A tryptophan on a helix, with leucines nearby and a strand alongside, marks the binding site on the target, a bacterial small CPxCG-related zinc finger protein. The binder is a nanobody, numbered sequentially along its chain rather than by an antibody scheme. All structures and outcomes here come from comparing computed models, not from measurement.

Target sequence: MNRIDRAFDTRPDLEREWLQDNTWCDACGEADLGMTSPYEYEQDGRIYVEGQCRRCGRQVRSEVKVENAG

Starting nanobody: QVQLQESGGGLVQAGSSLRLACAATGSTSNIGLMGWYRQAPGKQRGMVAIILTSGRTEYADSVKGRFTISRDNAKNTVYLQMNSLKPEDTATYYCHAASAGPSIGYYGEGYYWGQGTQVTVSS

Predicted starting complex, target first:
């Protein structure tokens, strides 16, 4: 399915910072290196924030799962 | 998985204060962001205040100077002290928490919401 753009910039400033800082880079094998150029989209009913690893430049992507407090 | 338990809502007159609390339980070790959002009938849910583990905060312009968010990291509990309440503050207030870390089969961020507590401010 095609991606559906989402408005990352409408999130609170501190939340955007949190999402950009809390990442996993498969290429580096390390958490929390952060991402640049964040882009938010929906695909197949899932929400993603995607950018480039701040260390290696490879793609990093996080799924934002919205759950009721269970 | 994270459970959020809210308390402190109610019906008050304008100018009154209320204090909301929300305790997170369950898989709470990686909760880095907590906060409060609100939604009035016919409106979109909007941020009221958020706070990071570091203590950094952000507030909506409409509540600055009147509301104060705080958290107890050891208890994974967030508080919202609401002073000088106005009828415009009437809404359902939702506790919010965000965590990050490994999940089964992927790495991701979990966003959690409480069931909401009603705050009604009469003129």
């Amino acid at each position: 399915m095609n991606r559906i753009d989402r408005a990352f910039d409408t999130r609170p400033d501190l939340e955007r910072e949190w999402l950009q800082d809390n990442t996993w880079c498969d290429a580096c094998g390390e958490a929390d290196l952060g991402m640049t150029s964040p882009y938010e989209y929906e695909q197949d009913g899932r929400i993603y924030v995607e950018g480039q690893c701040r260390r290696c430049g490879r793609q990093v992507r996080s799924e934002v799962k919205v759950e009721n407090a269970g | 998985q994270v459970q959020l338990q809210e308390s402190g809502g109610g019906l008050v007159q304008a100018g009154s204060s209320l204090r909301l609390a929300c305790a997170a339980t369950g898989s709470t070790s990686n909760i880095g962001l907590m906060g409060w959002y609100r939604q009035a009938p016919g409106k979109q849910r909007g941020m009221v205040a958020i706070i990071l583990t570091s203590g950094r905060t952000e507030y909506a312009d409409s509540v600055k100077g009147r509301f104060t968010i705080s958290r107890d990291n050891a208890k994974n509990t967030v508080y919202l002290q609401m002073n000088s309440l106005k009828p415009e503050d009437t809404a359902t207030y939702y506790c919010h928490a965000a965590s990050a870390g490994p999940s089964i089969g992927y790495y991701g961020e979990g966003y959690y919401w409480g069931q909401g507590t009603q705050v009604t401010v009469s003129s």

In the starting model, the nanobody's CDR2 loop covers target Pro12 to Leu14. Its CDR3 loop reaches target Trp18 and Trp24 and pairs, backbone to backbone, with the stretch from Glu63 to Glu67. Each candidate is made from the running best, initially this design.

## Candidate 1: positions 58 and 108

Glu58Ile with Gly108Arg is predicted to be strongly deleterious. Binder Glu58 originally hydrogen-bonds to the backbone of target Asp13 and Leu14, while Gly108 only grazes target Glu63. Isoleucine cannot make those bonds, which may matter, but the mutant cannot be placed reliably and neither mutation can be singled out.

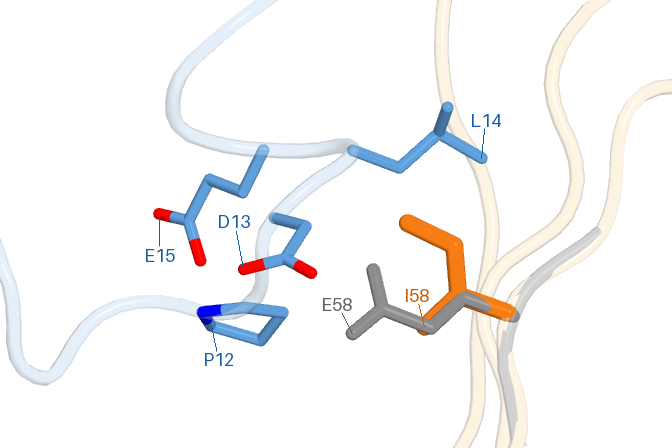
Glu58Ile laid onto the earlier pose, with the old side chain gray, the new one orange and target Pro12 to Glu15 blue. Throughout, dashed lines are the polar contacts of just the one model drawn; the discussion ignores those that don't recur across predictions.

## Candidate 2: position 50

Ile50Trp scores far below the starting design, which remains the running best. Ile50 in CDR2 rests against target Pro12 and Leu14. With tryptophan there, no dependable binding arrangement emerges, suggesting that the bulky ring does not fit this patch.

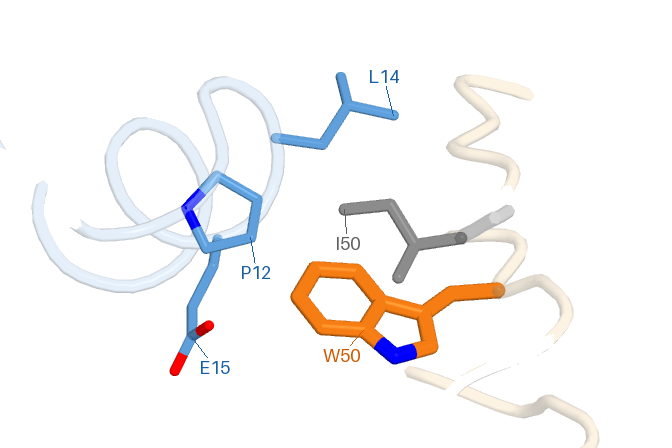
Ile50Trp beside target Pro12, Leu14 and Glu15.

## Candidate 3: positions 107 and 110

Tyr107Arg with Gly110Ile is expected to enhance affinity, and both are carried forward. Arg107 keeps the tyrosine's contacts with target Thr23 and Trp24, adding a salt bridge to Asp32, a hydrogen bond to Asn22 and backbone pairing with Glu63. Ile110 lies against target Glu67, where glycine offered no side chain. Either the charge pairing or the added packing could explain the gain.

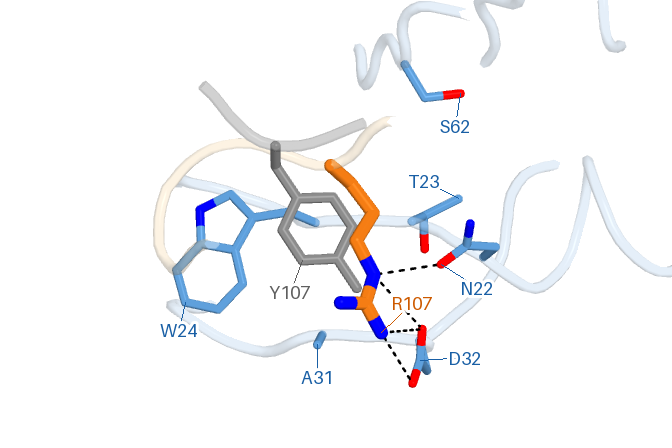
Tyr107Arg among target Asn22, Thr23, Trp24 and Asp32.

## Candidate 4: position 100

Ala100Pro is predicted to be deleterious. Proline meets target Trp18 more fully than alanine does, but binder Glu109 loses its hydrogen bonds to target Asn22 and Ser62. The rigid ring may bend CDR3 enough to cost more elsewhere than it gains locally.

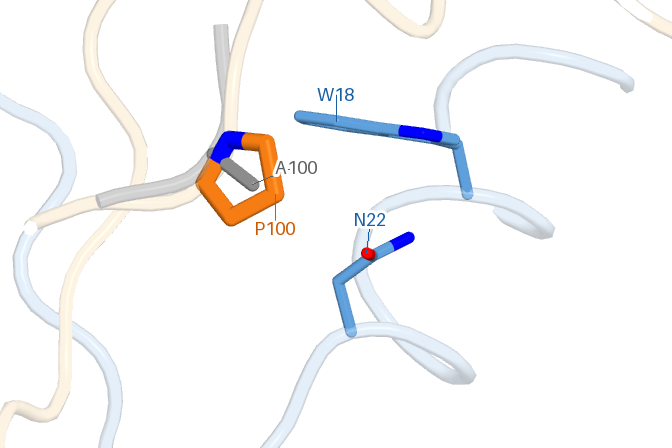
Ala100Pro next to target Trp18 and Asn22.

## Candidate 5: positions 99 and 112

Together, Ser99Tyr and Tyr112Gln score below the running best. Despite its size, Tyr99 only brushes target Trp18 and Glu67. Gln112 gains a hydrogen bond to target Glu67 but gives up the tyrosine's contact with Ala69. CDR3 may thus be trading a useful ring for an idle one.

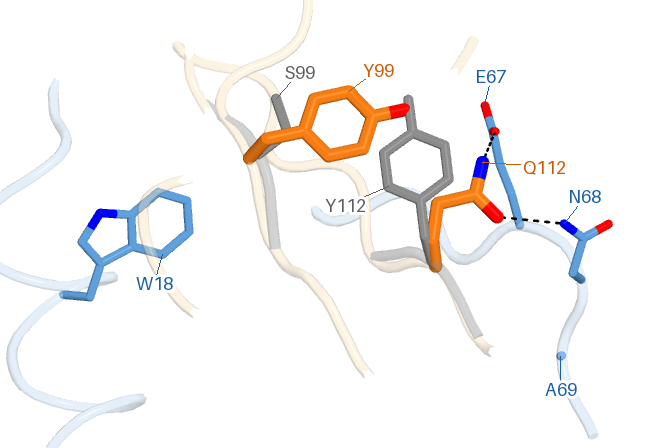
Ser99Tyr and Tyr112Gln with target Trp18, Glu67 and Ala69.

## Candidate 6: positions 98 and 107

Ala98Leu with Arg107Lys is predicted to be neutral and is not kept. Leucine touches target Trp18 as alanine does, and lysine preserves the salt bridge to target Asp32, though not the hydrogen bond to Asn22. Both replacements seem to do much the same job as the originals.

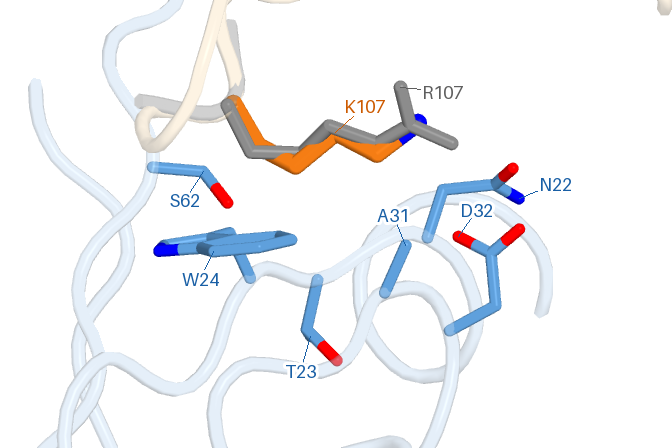
Arg107Lys near target Asn22, Trp24, Asp32 and Ser62.

## Candidate 7: positions 106 and 111

Reduced affinity is expected from Tyr106Val with Tyr111Arg. Valine loses the hydrogen bond and packing that Tyr106 makes with target Glu63. Arg111 retains the strand pairing and replaces a hydrogen bond to target Glu15 with a salt bridge, but also approaches target Arg11. Repulsion between the arginines, the loss at position 106, or both may outweigh the new bridge.

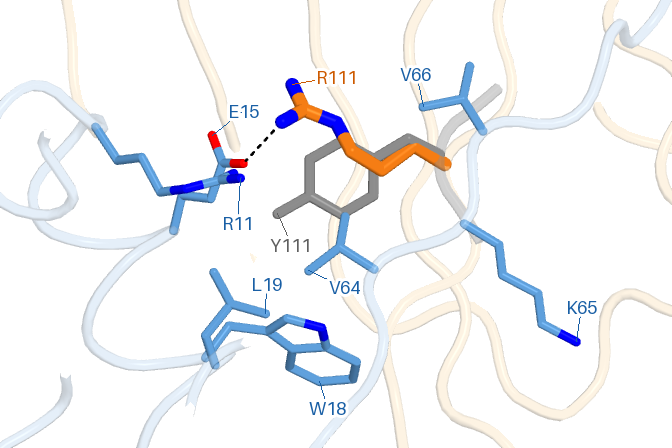
Tyr111Arg among target Arg11, Glu15, Val64 and Val66.

## Candidate 8: positions 56 and 58

The CDR2 pair Arg56Ser and Glu58Gly is predicted to be deleterious. Ser56 still touches target Leu14, but the salt bridge to Glu17 is gone. Gly58 has no side chain to bond with the backbone of target Asp13 and Leu14. Removing these polar links probably loosens this end of the interface, although their separate shares are unknown.

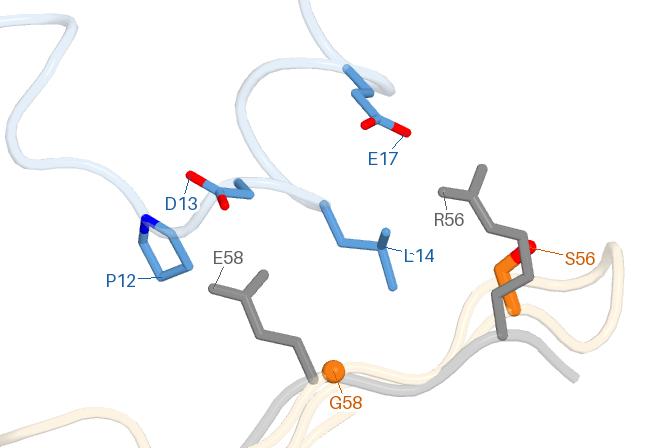
Arg56Ser and Glu58Gly facing target Pro12, Asp13, Leu14 and Glu17.

## Candidate 9: position 105

Gly105Pro scores about level with the running best and is set aside. Proline settles against target Trp24, which glycine hardly reaches, while binder Tyr106 loses its hydrogen bond to target Glu63 and Arg107 its packing on target Asn22. The gain and losses may cancel.

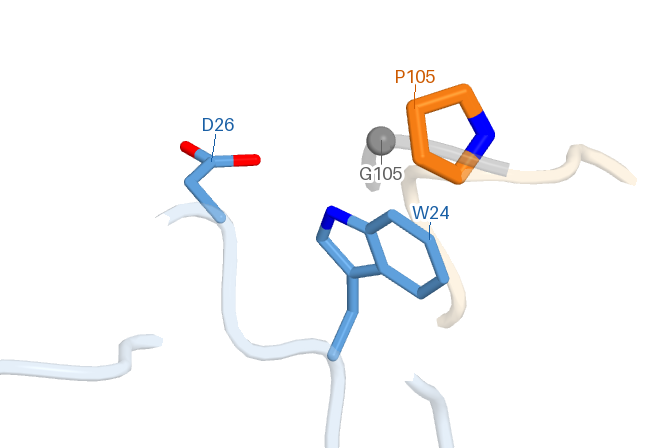
Gly105Pro beside target Trp24 and Asp26.

## Candidate 10: position 109

Glu109Phe is predicted to be strongly beneficial and joins the running best. The binder's glutamate hydrogen-bonds to target Asn22 and Ser62, but holds a charge against nonpolar Trp18, Leu19 and Val64. Phenylalanine gives up those side-chain bonds, keeps the backbone pairing and lies against Trp18, Leu19, Asn22 and Ser62. Binder Leu33 and Leu52 also close onto Trp18. A ring probably suits this partly greasy hollow better than a carboxylate, which is costly to strip of water.

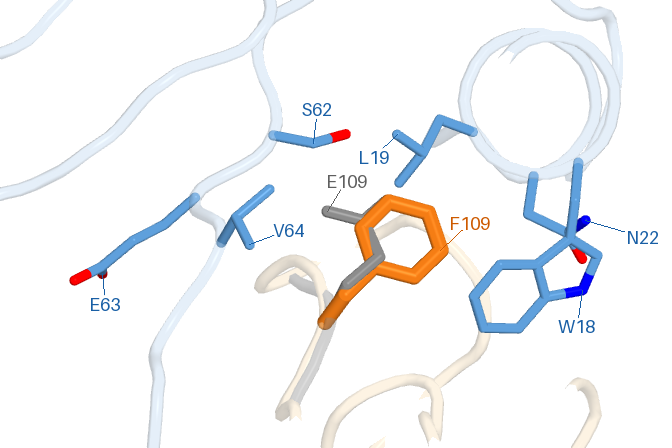
Glu109Phe among target Trp18, Leu19, Asn22 and Ser62.

## Candidate 11: positions 107 and 110

Arg107Tyr and Ile110Gly, which restore the starting residues, are predicted to be neutral, so Arg107 and Ile110 stay. With Phe109 present, Arg107 makes little contact in the model. Tyrosine lies along target Asn22 to Trp24 and hydrogen-bonds to Asp32, while Gly110 loses the packing on target Glu67. The earlier advantage of arginine and isoleucine appears to depend on the rest of the loop.

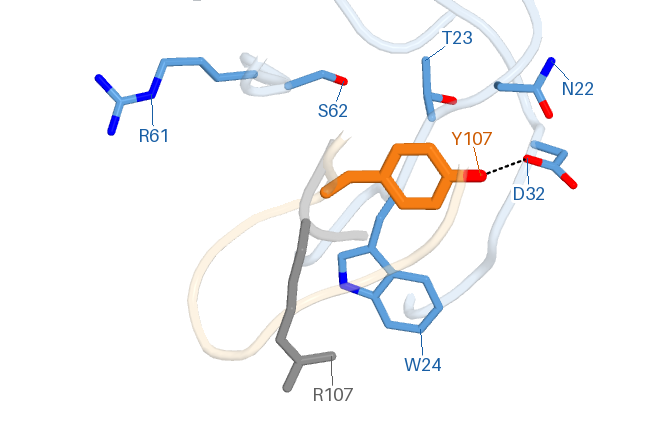
Arg107Tyr with target Asn22, Thr23, Trp24 and Asp32.

## Candidate 12: position 102

Pro102Phe is expected to leave affinity about unchanged and is not adopted. This CDR3 proline has no consistent partner, whereas phenylalanine reaches target Thr23 and Trp24. The contacts do not explain why the added packing brings no gain.

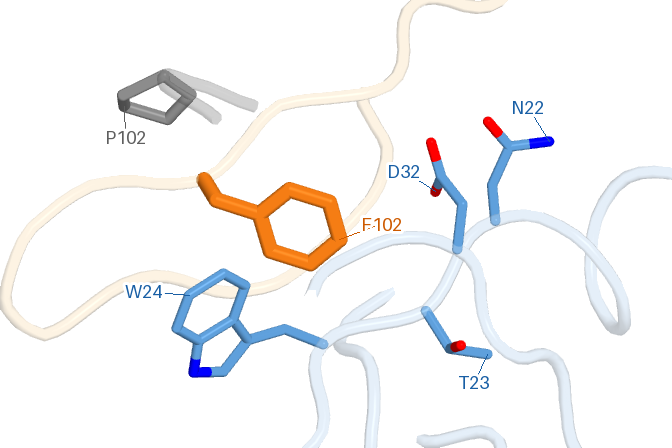
Pro102Phe near target Thr23 and Trp24, with the old binder laid onto the new pose.

## Candidate 13: positions 58 and 109

Glu58Lys with Phe109Ile scores below the running best. Lys58 forms a salt bridge with target Asp13 but loses the hydrogen bonds to the target backbone and the contact with Pro12. Ile109 still meets target Trp18 and Leu19, exchanging Asn22 and Ser62 for Val64. The lost bonds or the smaller side chain at 109 could each be responsible.

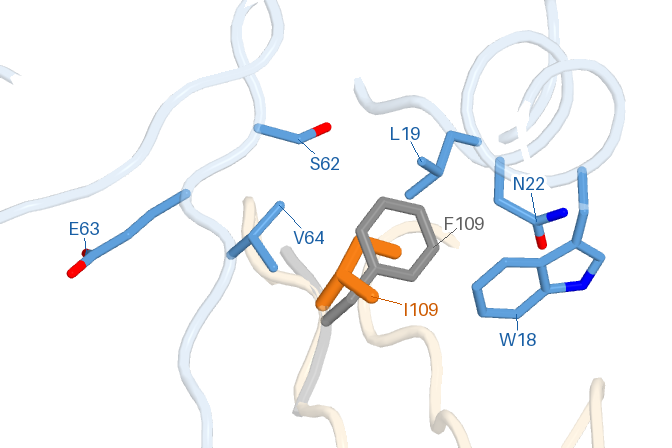
Phe109Ile among target Trp18, Leu19, Asn22 and Val64.

## Candidate 14: positions 104 and 109

Combining Ile104Tyr and Phe109Arg is expected to reduce affinity. Tyr104 gains a contact with target Trp24 that isoleucine lacks. Arg109 hydrogen-bonds to the backbone of target Asn22 but returns a charge to Trp18 and Leu19, and binder Leu33 parts from Trp18. This fits a preference for a nonpolar residue at 109, although Tyr104 may contribute.

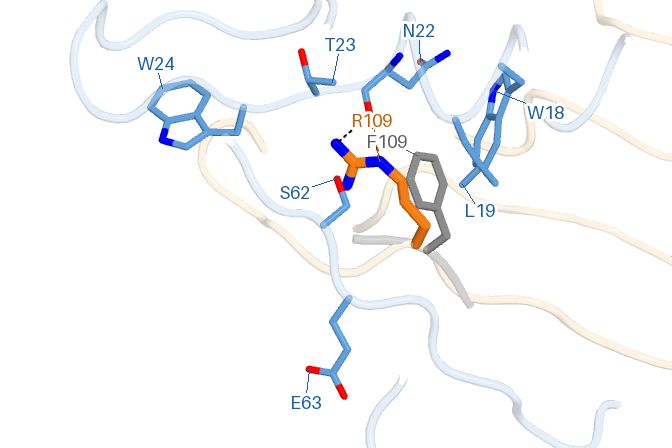
Phe109Arg beside target Trp18, Leu19 and Asn22.

## Candidate 15: positions 106 and 108

The prediction for Tyr106Trp with Gly108Gln is neutral, and neither is retained. Tryptophan, like the tyrosine before it, only skims the target. Gln108 adds a hydrogen bond to target Glu63, which may be worth little if water can satisfy the same groups.

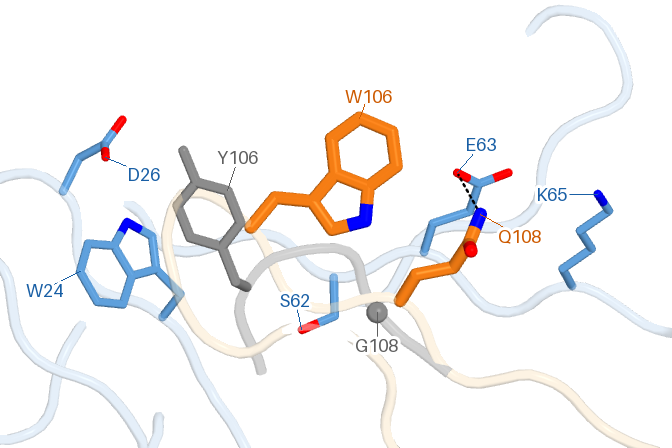
Tyr106Trp and Gly108Gln near target Trp24, Glu63 and Lys65.

## Candidate 16: position 58

Glu58Gln scores on a par with the running best, which keeps its glutamate. Glutamine preserves the packing on target Pro12 to Leu14 and the hydrogen bonds to that backbone, while removing a negative charge beside Asp13. Hydrogen bonding therefore seems to matter more than charge here, consistent with the poorer candidates carrying isoleucine, glycine or lysine.

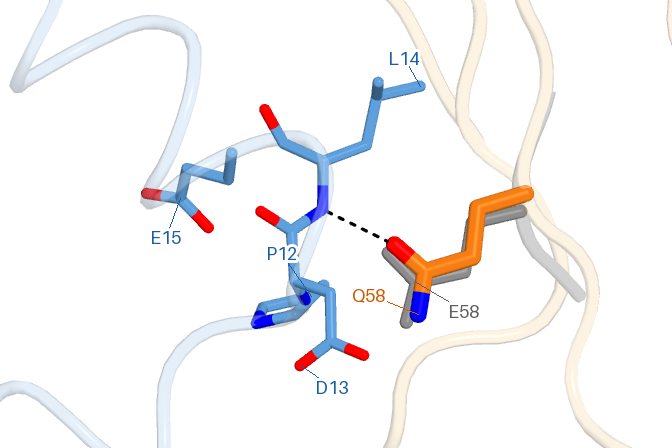
Glu58Gln facing target Pro12, Asp13 and Leu14.

## Candidate 17: positions 102 and 106

Pro102Phe with Tyr106Phe is predicted to be beneficial, and both are kept. Unlike proline, Phe102 covers target Asn22, Thr23 and Trp24. Phe106 rests on target Glu63 and Lys65, whereas the tyrosine only grazes Trp24, and binder Tyr111 gains a hydrogen bond to target Arg11. Because Pro102Phe alone is neutral, the gain appears to need Tyr106Phe, acting either by itself or with Phe102.

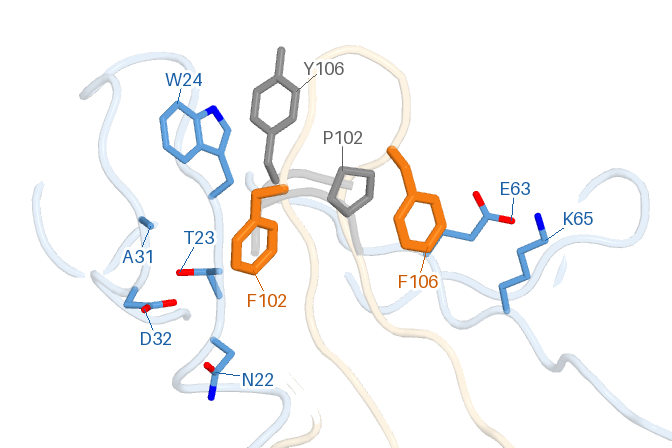
Pro102Phe and Tyr106Phe with target Asn22 to Trp24, Glu63 and Lys65, the old binder laid onto the new pose.

## The resulting design

Candidate 17 is the best overall and scores far above the start, with a confidently predicted interface. It carries Pro102Phe, Tyr106Phe, Tyr107Arg, Glu109Phe and Gly110Ile, all in CDR3.

Final nanobody: QVQLQESGGGLVQAGSSLRLACAATGSTSNIGLMGWYRQAPGKQRGMVAIILTSGRTEYADSVKGRFTISRDNAKNTVYLQMNSLKPEDTATYYCHAASAGFSIGFRGFIYYWGQGTQVTVSS

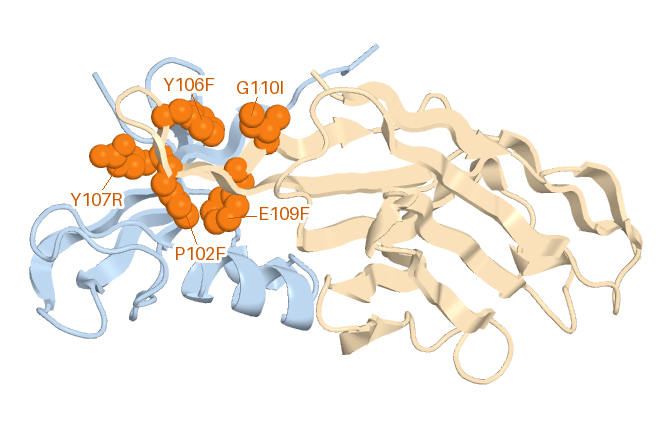
The final complex, with the target pale blue, the binder pale orange and side chains that differ from the start as orange spheres.

## What the target wants

The predictions favor a CDR3 that pairs with the target backbone from Glu63 to Glu67 and sets a nonpolar ring at position 109 against target Trp18 and Leu19. That phenylalanine is the clearest single gain. Nearby, the favored design keeps Tyr111 against target Glu15, Val64 and Val66, and combines Phe102 on the target's Trp24 loop with Phe106 on its strand. Position 107 appears more tolerant, with arginine, lysine and tyrosine each serving in some context.

In CDR2, the models favor a moderately sized hydrophobic residue such as Ile50 against target Pro12 and Leu14, and glutamate or glutamine at 58 to hydrogen-bond to the target backbone, with Arg56 alongside pairing with target Glu17.

They disfavor tryptophan at binder position 50 and proline at 100, and point against a charge at 109. Paired mutations suggest, less firmly, avoiding arginine at 111, the combination of Tyr99 and Gln112, and removal of the polar links from CDR2.